Side-chain changes in a nanobody against an ArpU family regulator

The target is an ArpU family phage transcriptional regulator from Paenibacillus: MLLEAHVEVKDGDRHRVKQLLKAYPSMKAVVDISVWDHRVDQNAEYAGKCKAIERALEALPYEGKEILTRCFFEQKKDKYIYEFVLKIPKSTYDVYKSRAIHTMSSILKAANLI

The starting binder is a nanobody: QVQLVETGGGLVQPGGSLRLSCTASGFTFEDYAFYWVRQAPGKGLEWLSGIEVDSDTTSYARSVKGRFTISRDNAKNTLYLQMNSLQPDDTAVYFCVKLDVIPGRFGYSLYWGQGTQVTVSS

In silico complex, binder last:
């Protein structure tokens, strides 16, 4: 189920989502490391962003989730993903990737995270 | 076998500078993100800085922003931390940390070096 009803997605929103996804591994590592430092409350924002990203990714179809995690978390090249991971044509991959980014943008904008 | 070896620690006077190096082996260095983390005597771990696979994407804790600079040289399999304007509160063991992200899951693994001691004292 998508939480994107009546939320307009703009090009700037897609850029912000891509940057947020690229930052997820670092934010998650900071949150998990800082759990052992009981004097650090500054990571609540990162923890909220990480949970929101994780929930949004779980709302995507399998292909979208796979594409975004490989592309932005592992920073794998598109060709590696469509050729060896998903084994789908480039044209199909481009459609799936665009839909995934659009859906993420809609969800995260509705949650006021972009 | 994954190995991370930190060097460049030592004794420095307040206001001084040090450059830490972390030399990596046993994996394709350029495919991974890295962090610097420190532990002061009797304190918990403090994340300091991170550098992504895209070397232009860096981040810093507020306590070190403007004073410390993270960088990497993929050709030398080496991560760096340039530390300027050092103060006694920067005294700690400094660790190089490698991040692995598990595909298709939101889990990850951290691999730690042995650490290098930095002491800032008059």
């Amino acid at each position: 189920m998508l939480l994107e009803a009546h939320v307009e997605v703009k090009d700037g929103d897609r850029h912000r989502v891509k940057q947020l996804l690229k930052a997820y591994p670092s934010m998650k590592a900071v949150v998990d490391i800082s759990v052992w430092d009981h004097r650090v409350d500054q990571n609540a924002e990162y923890a909220g962003k990480c949970k929101a990203i994780e929930r949004a990714l779980e709302a995507l179809p399998y292909e979208g989730k796979e594409i975004l995690t490989r592309c932005f978390f592992e920073q794998k090249k598109d060709k590696y993903i469509y050729e060896f991971v998903l084994k789908i044509p480039k044209s199909t991959y481009d459609v799936y990737k665009s839909r995934a980014i659009h859906t993420m943008s809609s969800i995260l904008k509705a949650a006021n995270l972009i | 076998q994954v190995q991370l070896v930190e060097t460049g620690g030592g004794l420095v006077q307040p206001g001084g500078s040090l450059r830490l190096s972390c030399t990596a082996s046993g994996f394709t260095f350029e495919d991974y993100a890295f962090y610097w983390v420190r532990q002061a005597p009797g304190k918990g771990l403090e994340w300091l800085s991170g550098i992504e696979v895209d070397s232009d994407t860096t981040s810093y804790a507020r306590s070190v922003k403007g004073r410390f600079t993270i960088s990497r040289d993929n050709a030398k399999n080496t991560l760096y931390l340039q530390m300027n304007s050092l103060q006694p509160d920067d005294t700690a063991v400094y660790f190089c940390v490698k991040l692995d992200v598990i595909p298709g899951r939101f889990g990850y693994s951290l691999y730690w070096g042995q650490g290098t001691q930095v002491t800032v004292s008059s």

Residues are numbered sequentially along each chain, not by an antibody scheme. The site is mostly helical. One stretch of the target runs from Lys22 through Pro25 and Ala29 to Asp32 and Ile33, another sets Leu57 among the acidic Glu54 and Glu58, and a third leads through Phe73 to Gln75 in a loop. Nothing here is measured in a lab: every structure and outcome is a computer prediction.

Each candidate is made from the current lead, initially the starting binder, and compared with it.

1. Where the binder has serine in place of Asp54 and aspartate in place of Gly104, its predicted affinity slips. Asp54, in CDR2, forms a salt bridge with target Lys22, while Gly104, in CDR3, grazes target Lys65, Glu66 and Thr69. The candidate cannot be placed reliably, so the cause could be the missing bridge, an acid near Glu66, or both.

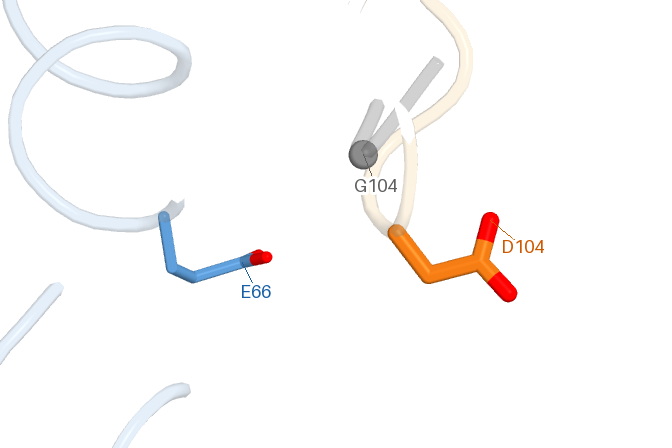
Aspartate (orange) in place of Gly104 (gray), with target Glu66 (blue). Here and below, any dashes link polar atoms that lie close in one sampled model; the text counts only contacts that most of the models share.

2. If threonine is introduced in place of Glu52, the predicted verdict for binding is essentially no change. This CDR2 position loses its hydrogen bond to target Ser26, and binder Pro103 leaves target Arg70. Both contacts seem dispensable, but with nothing gained, the current lead stays.

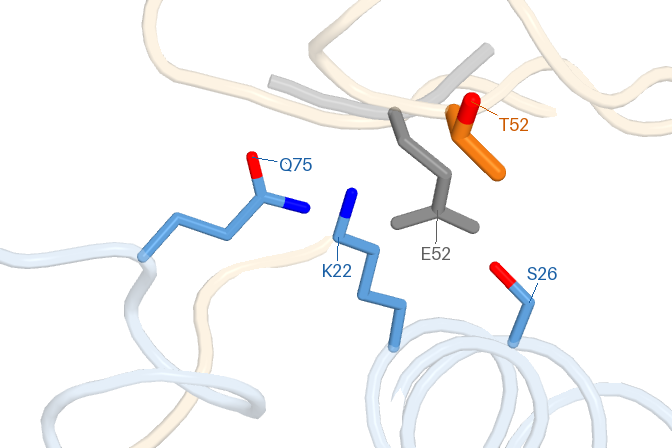
Threonine in place of Glu52, with target Lys22, Ser26 and Gln75.

3. Glycine in place of Leu110 is evaluated for its effect on binding, and the computed call is unfavorable. This CDR3 leucine rests against target Ile33. The candidate has no dependable pose, but glycine plausibly removes hydrophobic cover and makes the loop floppier.

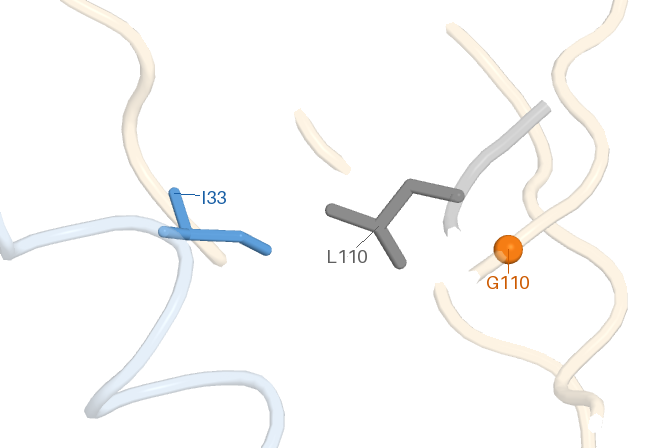
Glycine in place of Leu110, with target Ile33.

4. With tryptophan in place of Asp54 and phenylalanine in place of Val101, the modelled grip on the target tightens. Trp54 trades the salt bridge for packing against target Lys22, Phe72 and Gln75. In CDR3, Val101 meets target Pro25 and Phe73, whereas Phe101 meets Thr69, Phe73 and Glu74. The rings probably bury more surface, though neither can be credited alone. Both pass into the current lead.

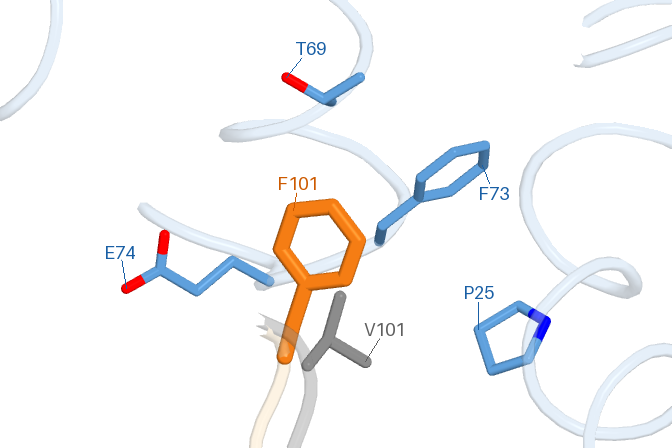
Phenylalanine in place of Val101, with target Pro25, Thr69, Phe73 and Glu74.

5. The predicted verdict on glutamate in place of Trp54 and arginine in place of Phe106 is sharply reduced binding. In the current lead, Phe106 of CDR3 lies against target Glu54, Leu57, Glu58 and Phe73. The new charges look complementary to target Lys22 and those glutamates, yet no reliable complex emerges, suggesting that they cannot replace the two rings.

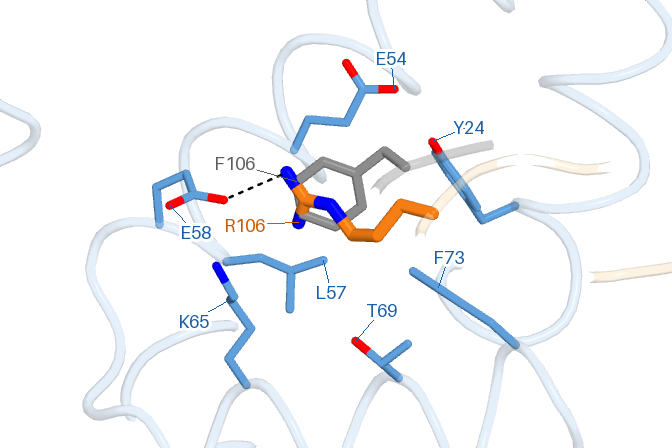
Arginine in place of Phe106, with target residues including Glu54, Leu57, Glu58 and Phe73.

6. Where alanine stands in place of Phe106, predicted affinity falls steeply. The binder's placement becomes uncertain even with Trp54 present. A methyl group presumably cannot fill the space that the ring occupies by target Leu57 and Phe73.

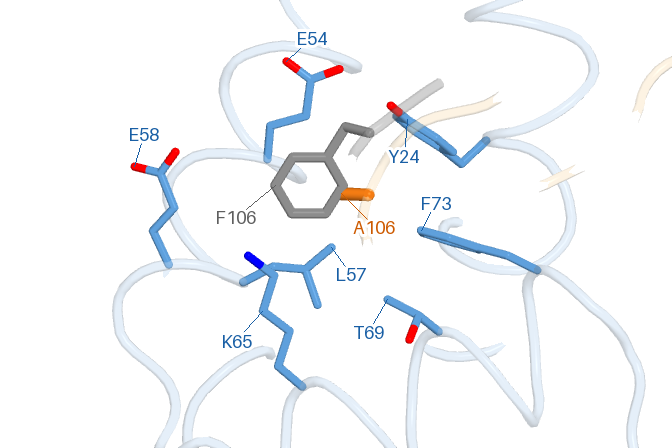
Alanine in place of Phe106, with target residues including Leu57 and Phe73.

7. If serine is introduced in place of Trp54, the expected result is impaired binding. Ser54 makes a backbone hydrogen bond to target Gln75, but the ring's packing is gone, and binder Phe101 loses target Thr69. The bond appears to be poor compensation for a broad aromatic face.

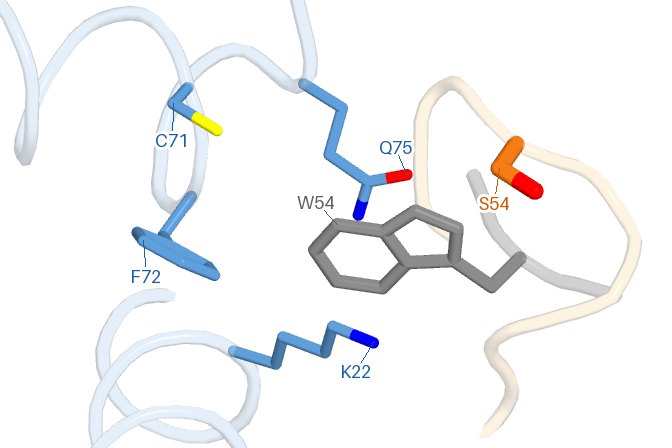
Serine in place of Trp54, with target Lys22, Cys71, Phe72 and Gln75.

8. Asparagine in place of Phe106 is evaluated, and the computed call on binding is strongly unfavorable. An amide could in principle donate hydrogen bonds to target Glu54 or Glu58, but no trustworthy pose results. As with alanine, the likely problem is the missing ring.

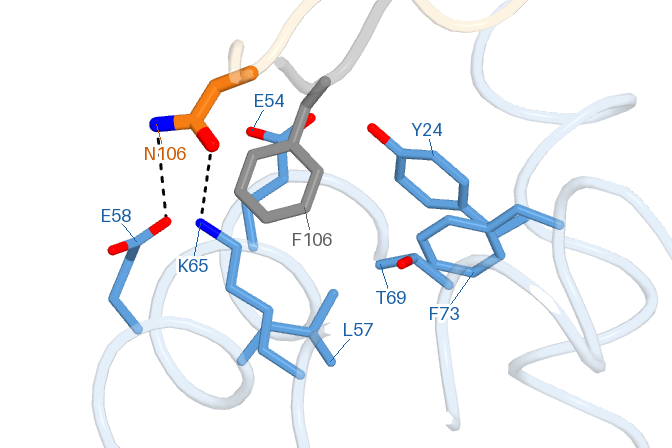
Asparagine in place of Phe106, with target residues including Glu54, Leu57 and Glu58.

9. With tyrosine in place of Phe106, the predicted grip tightens. The ring keeps its contacts with target Glu54, Leu57, Glu58 and Phe73, and the residue now also hydrogen bonds to Glu58. A polar group seems to help at this acidic patch when the packing is preserved. Tyr106 joins the current lead.

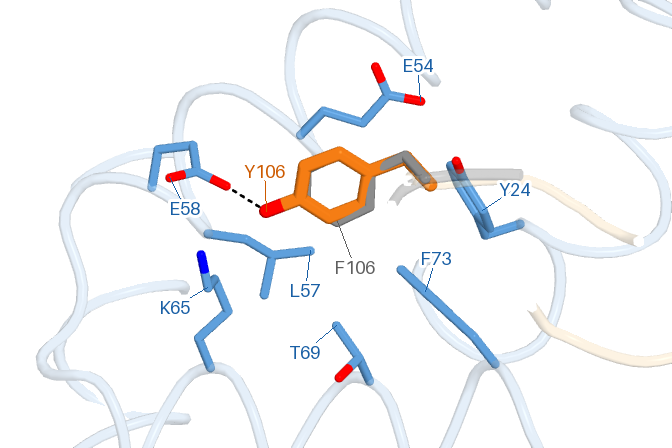
Tyrosine in place of Phe106, with target residues including Glu54, Leu57, Glu58 and Phe73.

10. The computed verdict on threonine in place of Trp54 is greatly reduced binding. Threonine holds no lasting contact where tryptophan spans target Lys22, Phe72 and Gln75, and binder Phe101 again loses target Thr69. It may fare worse than serine because it lacks even the backbone bond to Gln75.

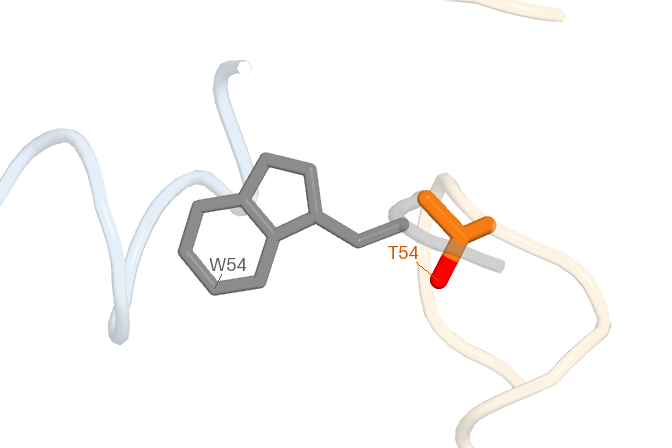
Threonine in place of Trp54, with the old binder laid onto the new pose and no target residue near enough to draw.

11. Where the binder has leucine in place of Trp54 and tryptophan in place of Phe101, predicted affinity drops sharply. Leu54 reaches only target Gln75. Trp101 gains target Tyr24, Pro25 and a hydrogen bond to the Phe73 backbone, but the pose shifts: binder Tyr35 and Val53 lose hydrogen bonds, and Tyr106 leaves target Leu57. Local gains can apparently be outweighed elsewhere, though the two changes cannot be separated.

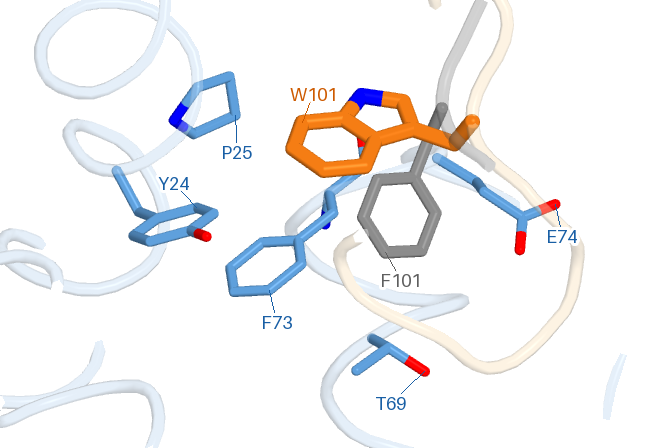
Tryptophan in place of Phe101, with target Tyr24, Pro25, Thr69, Phe73 and Glu74.

12. If alanine is introduced in place of Val53, the forecast for binding is severe impairment. This CDR2 valine nestles against target Gln75 and bonds to it through its own backbone. The candidate gives no credible pose to inspect, but valine's branched shape may hold that backbone and the neighboring Trp54 in position.

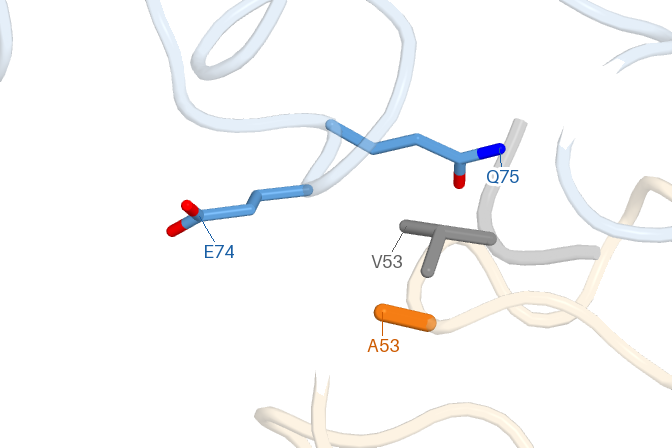
Alanine in place of Val53, with target Glu74 and Gln75.

13. Tyrosine in place of Leu110 is evaluated, and the computed call on binding is strongly favorable. Leucine by now only brushes target Ile33, whereas tyrosine lies along Ala29, Asp32 and Ile33 and hydrogen bonds to Asp32. Framework Leu45 also reaches target Ile33, and framework Glu46 forms a salt bridge with target Arg39. These gains seem to outweigh losses that include hydrogen bonds to target Ser26. Tyr110 is carried forward.

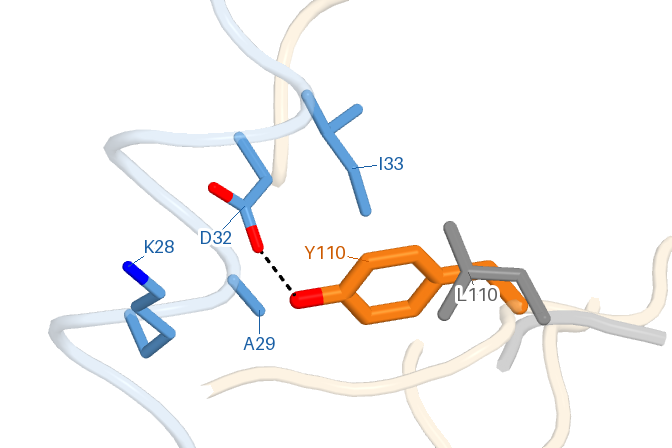
Tyrosine in place of Leu110, with target Lys28, Ala29, Asp32 and Ile33.

14. With glutamine in place of Val53, the modelled grip loosens greatly. Glutamine hydrogen bonds to target Gln75 and the Glu74 backbone, while valine's backbone bond disappears and binder Tyr35 leaves target Pro25. These contacts do not readily explain so large a decline.

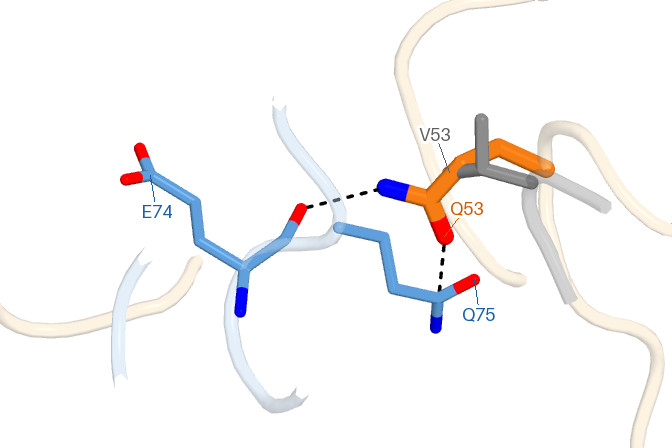
Glutamine in place of Val53, with target Glu74 and Gln75.

15. The predicted verdict on isoleucine in place of Leu99 and arginine in place of Tyr108, both in CDR3, is much reduced binding. Position 99 gives up only a faint contact with target Pro25. Tyr108 spans target Pro25, Lys28 and Phe73 and bonds to the Phe73 backbone, whereas arginine engages only Pro25. Binder Tyr35 also loses target Pro25 and Ser26. The missing ring is a plausible cause, but it is not tested alone.

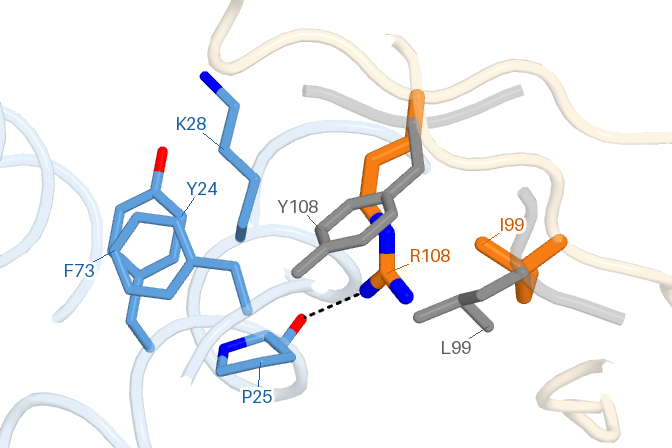
Arginine in place of Tyr108 and isoleucine in place of Leu99, with target Tyr24, Pro25, Lys28 and Phe73.

16. Where the binder has serine in place of Tyr106 and arginine in place of Tyr108, predicted affinity plunges. Ser106 keeps none of tyrosine's contacts with target Glu54, Leu57 and Glu58. Arg108 forms a salt bridge with target Asp32 but leaves Phe73, and binder Glu46 loses its bridge to target Arg39. The new ion pair seems unable to repay the loss of two rings.

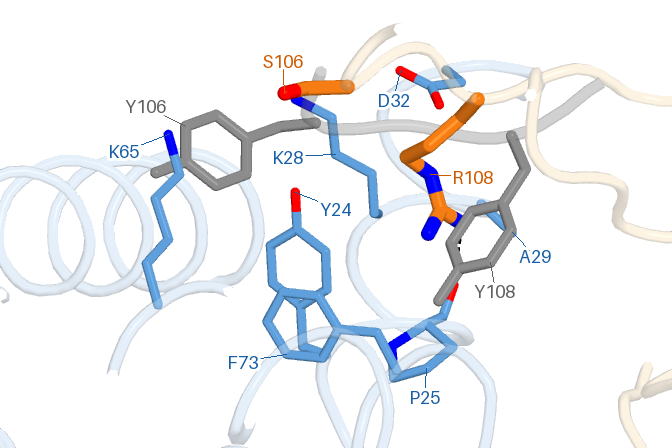
Arginine in place of Tyr108 and serine in place of Tyr106, with target residues including Pro25, Lys28, Asp32 and Phe73.

The best design is candidate 13, which carries Trp54, Phe101, Tyr106 and Tyr110 and is predicted, with a confidently modelled interface, to bind far better than the start: QVQLVETGGGLVQPGGSLRLSCTASGFTFEDYAFYWVRQAPGKGLEWLSGIEVWSDTTSYARSVKGRFTISRDNAKNTLYLQMNSLQPDDTAVYFCVKLDFIPGRYGYSYYWGQGTQVTVSS

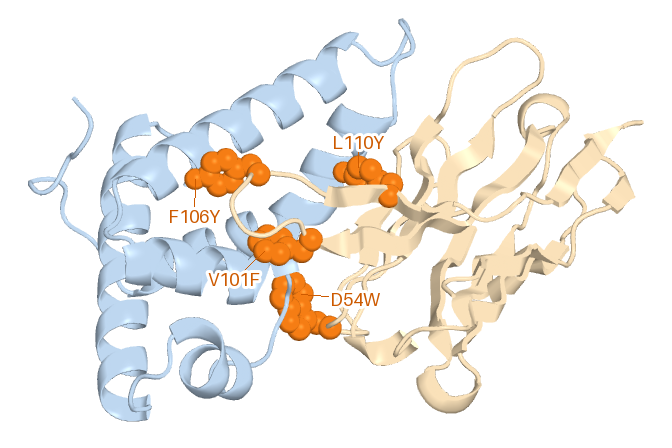
The final complex, with the target pale blue, the binder pale orange and the side chains that differ from the start as orange spheres.

Against this target, the predictions favor aromatic side chains that each span several target residues. Tyrosine suits binder positions 106 and 110, where it combines packing with a hydrogen bond to an acid, target Glu58 and Asp32 respectively. Position 54 does best with tryptophan across target Lys22, Phe72 and Gln75, and position 53 with valine beside Gln75. Binder Phe101 and Tyr108 both lie against target Phe73, although the evidence for them comes only from paired changes. Binder Tyr35 and hydrophobic framework residues complete the interface along the target's Pro25 to Ile33 stretch.

The predictions disfavor trading those rings for small or charged side chains, even where the charges look complementary, as well as glycine at 110 and alanine or glutamine at 53. They reward a new hydrogen bond mainly when the packing around it survives.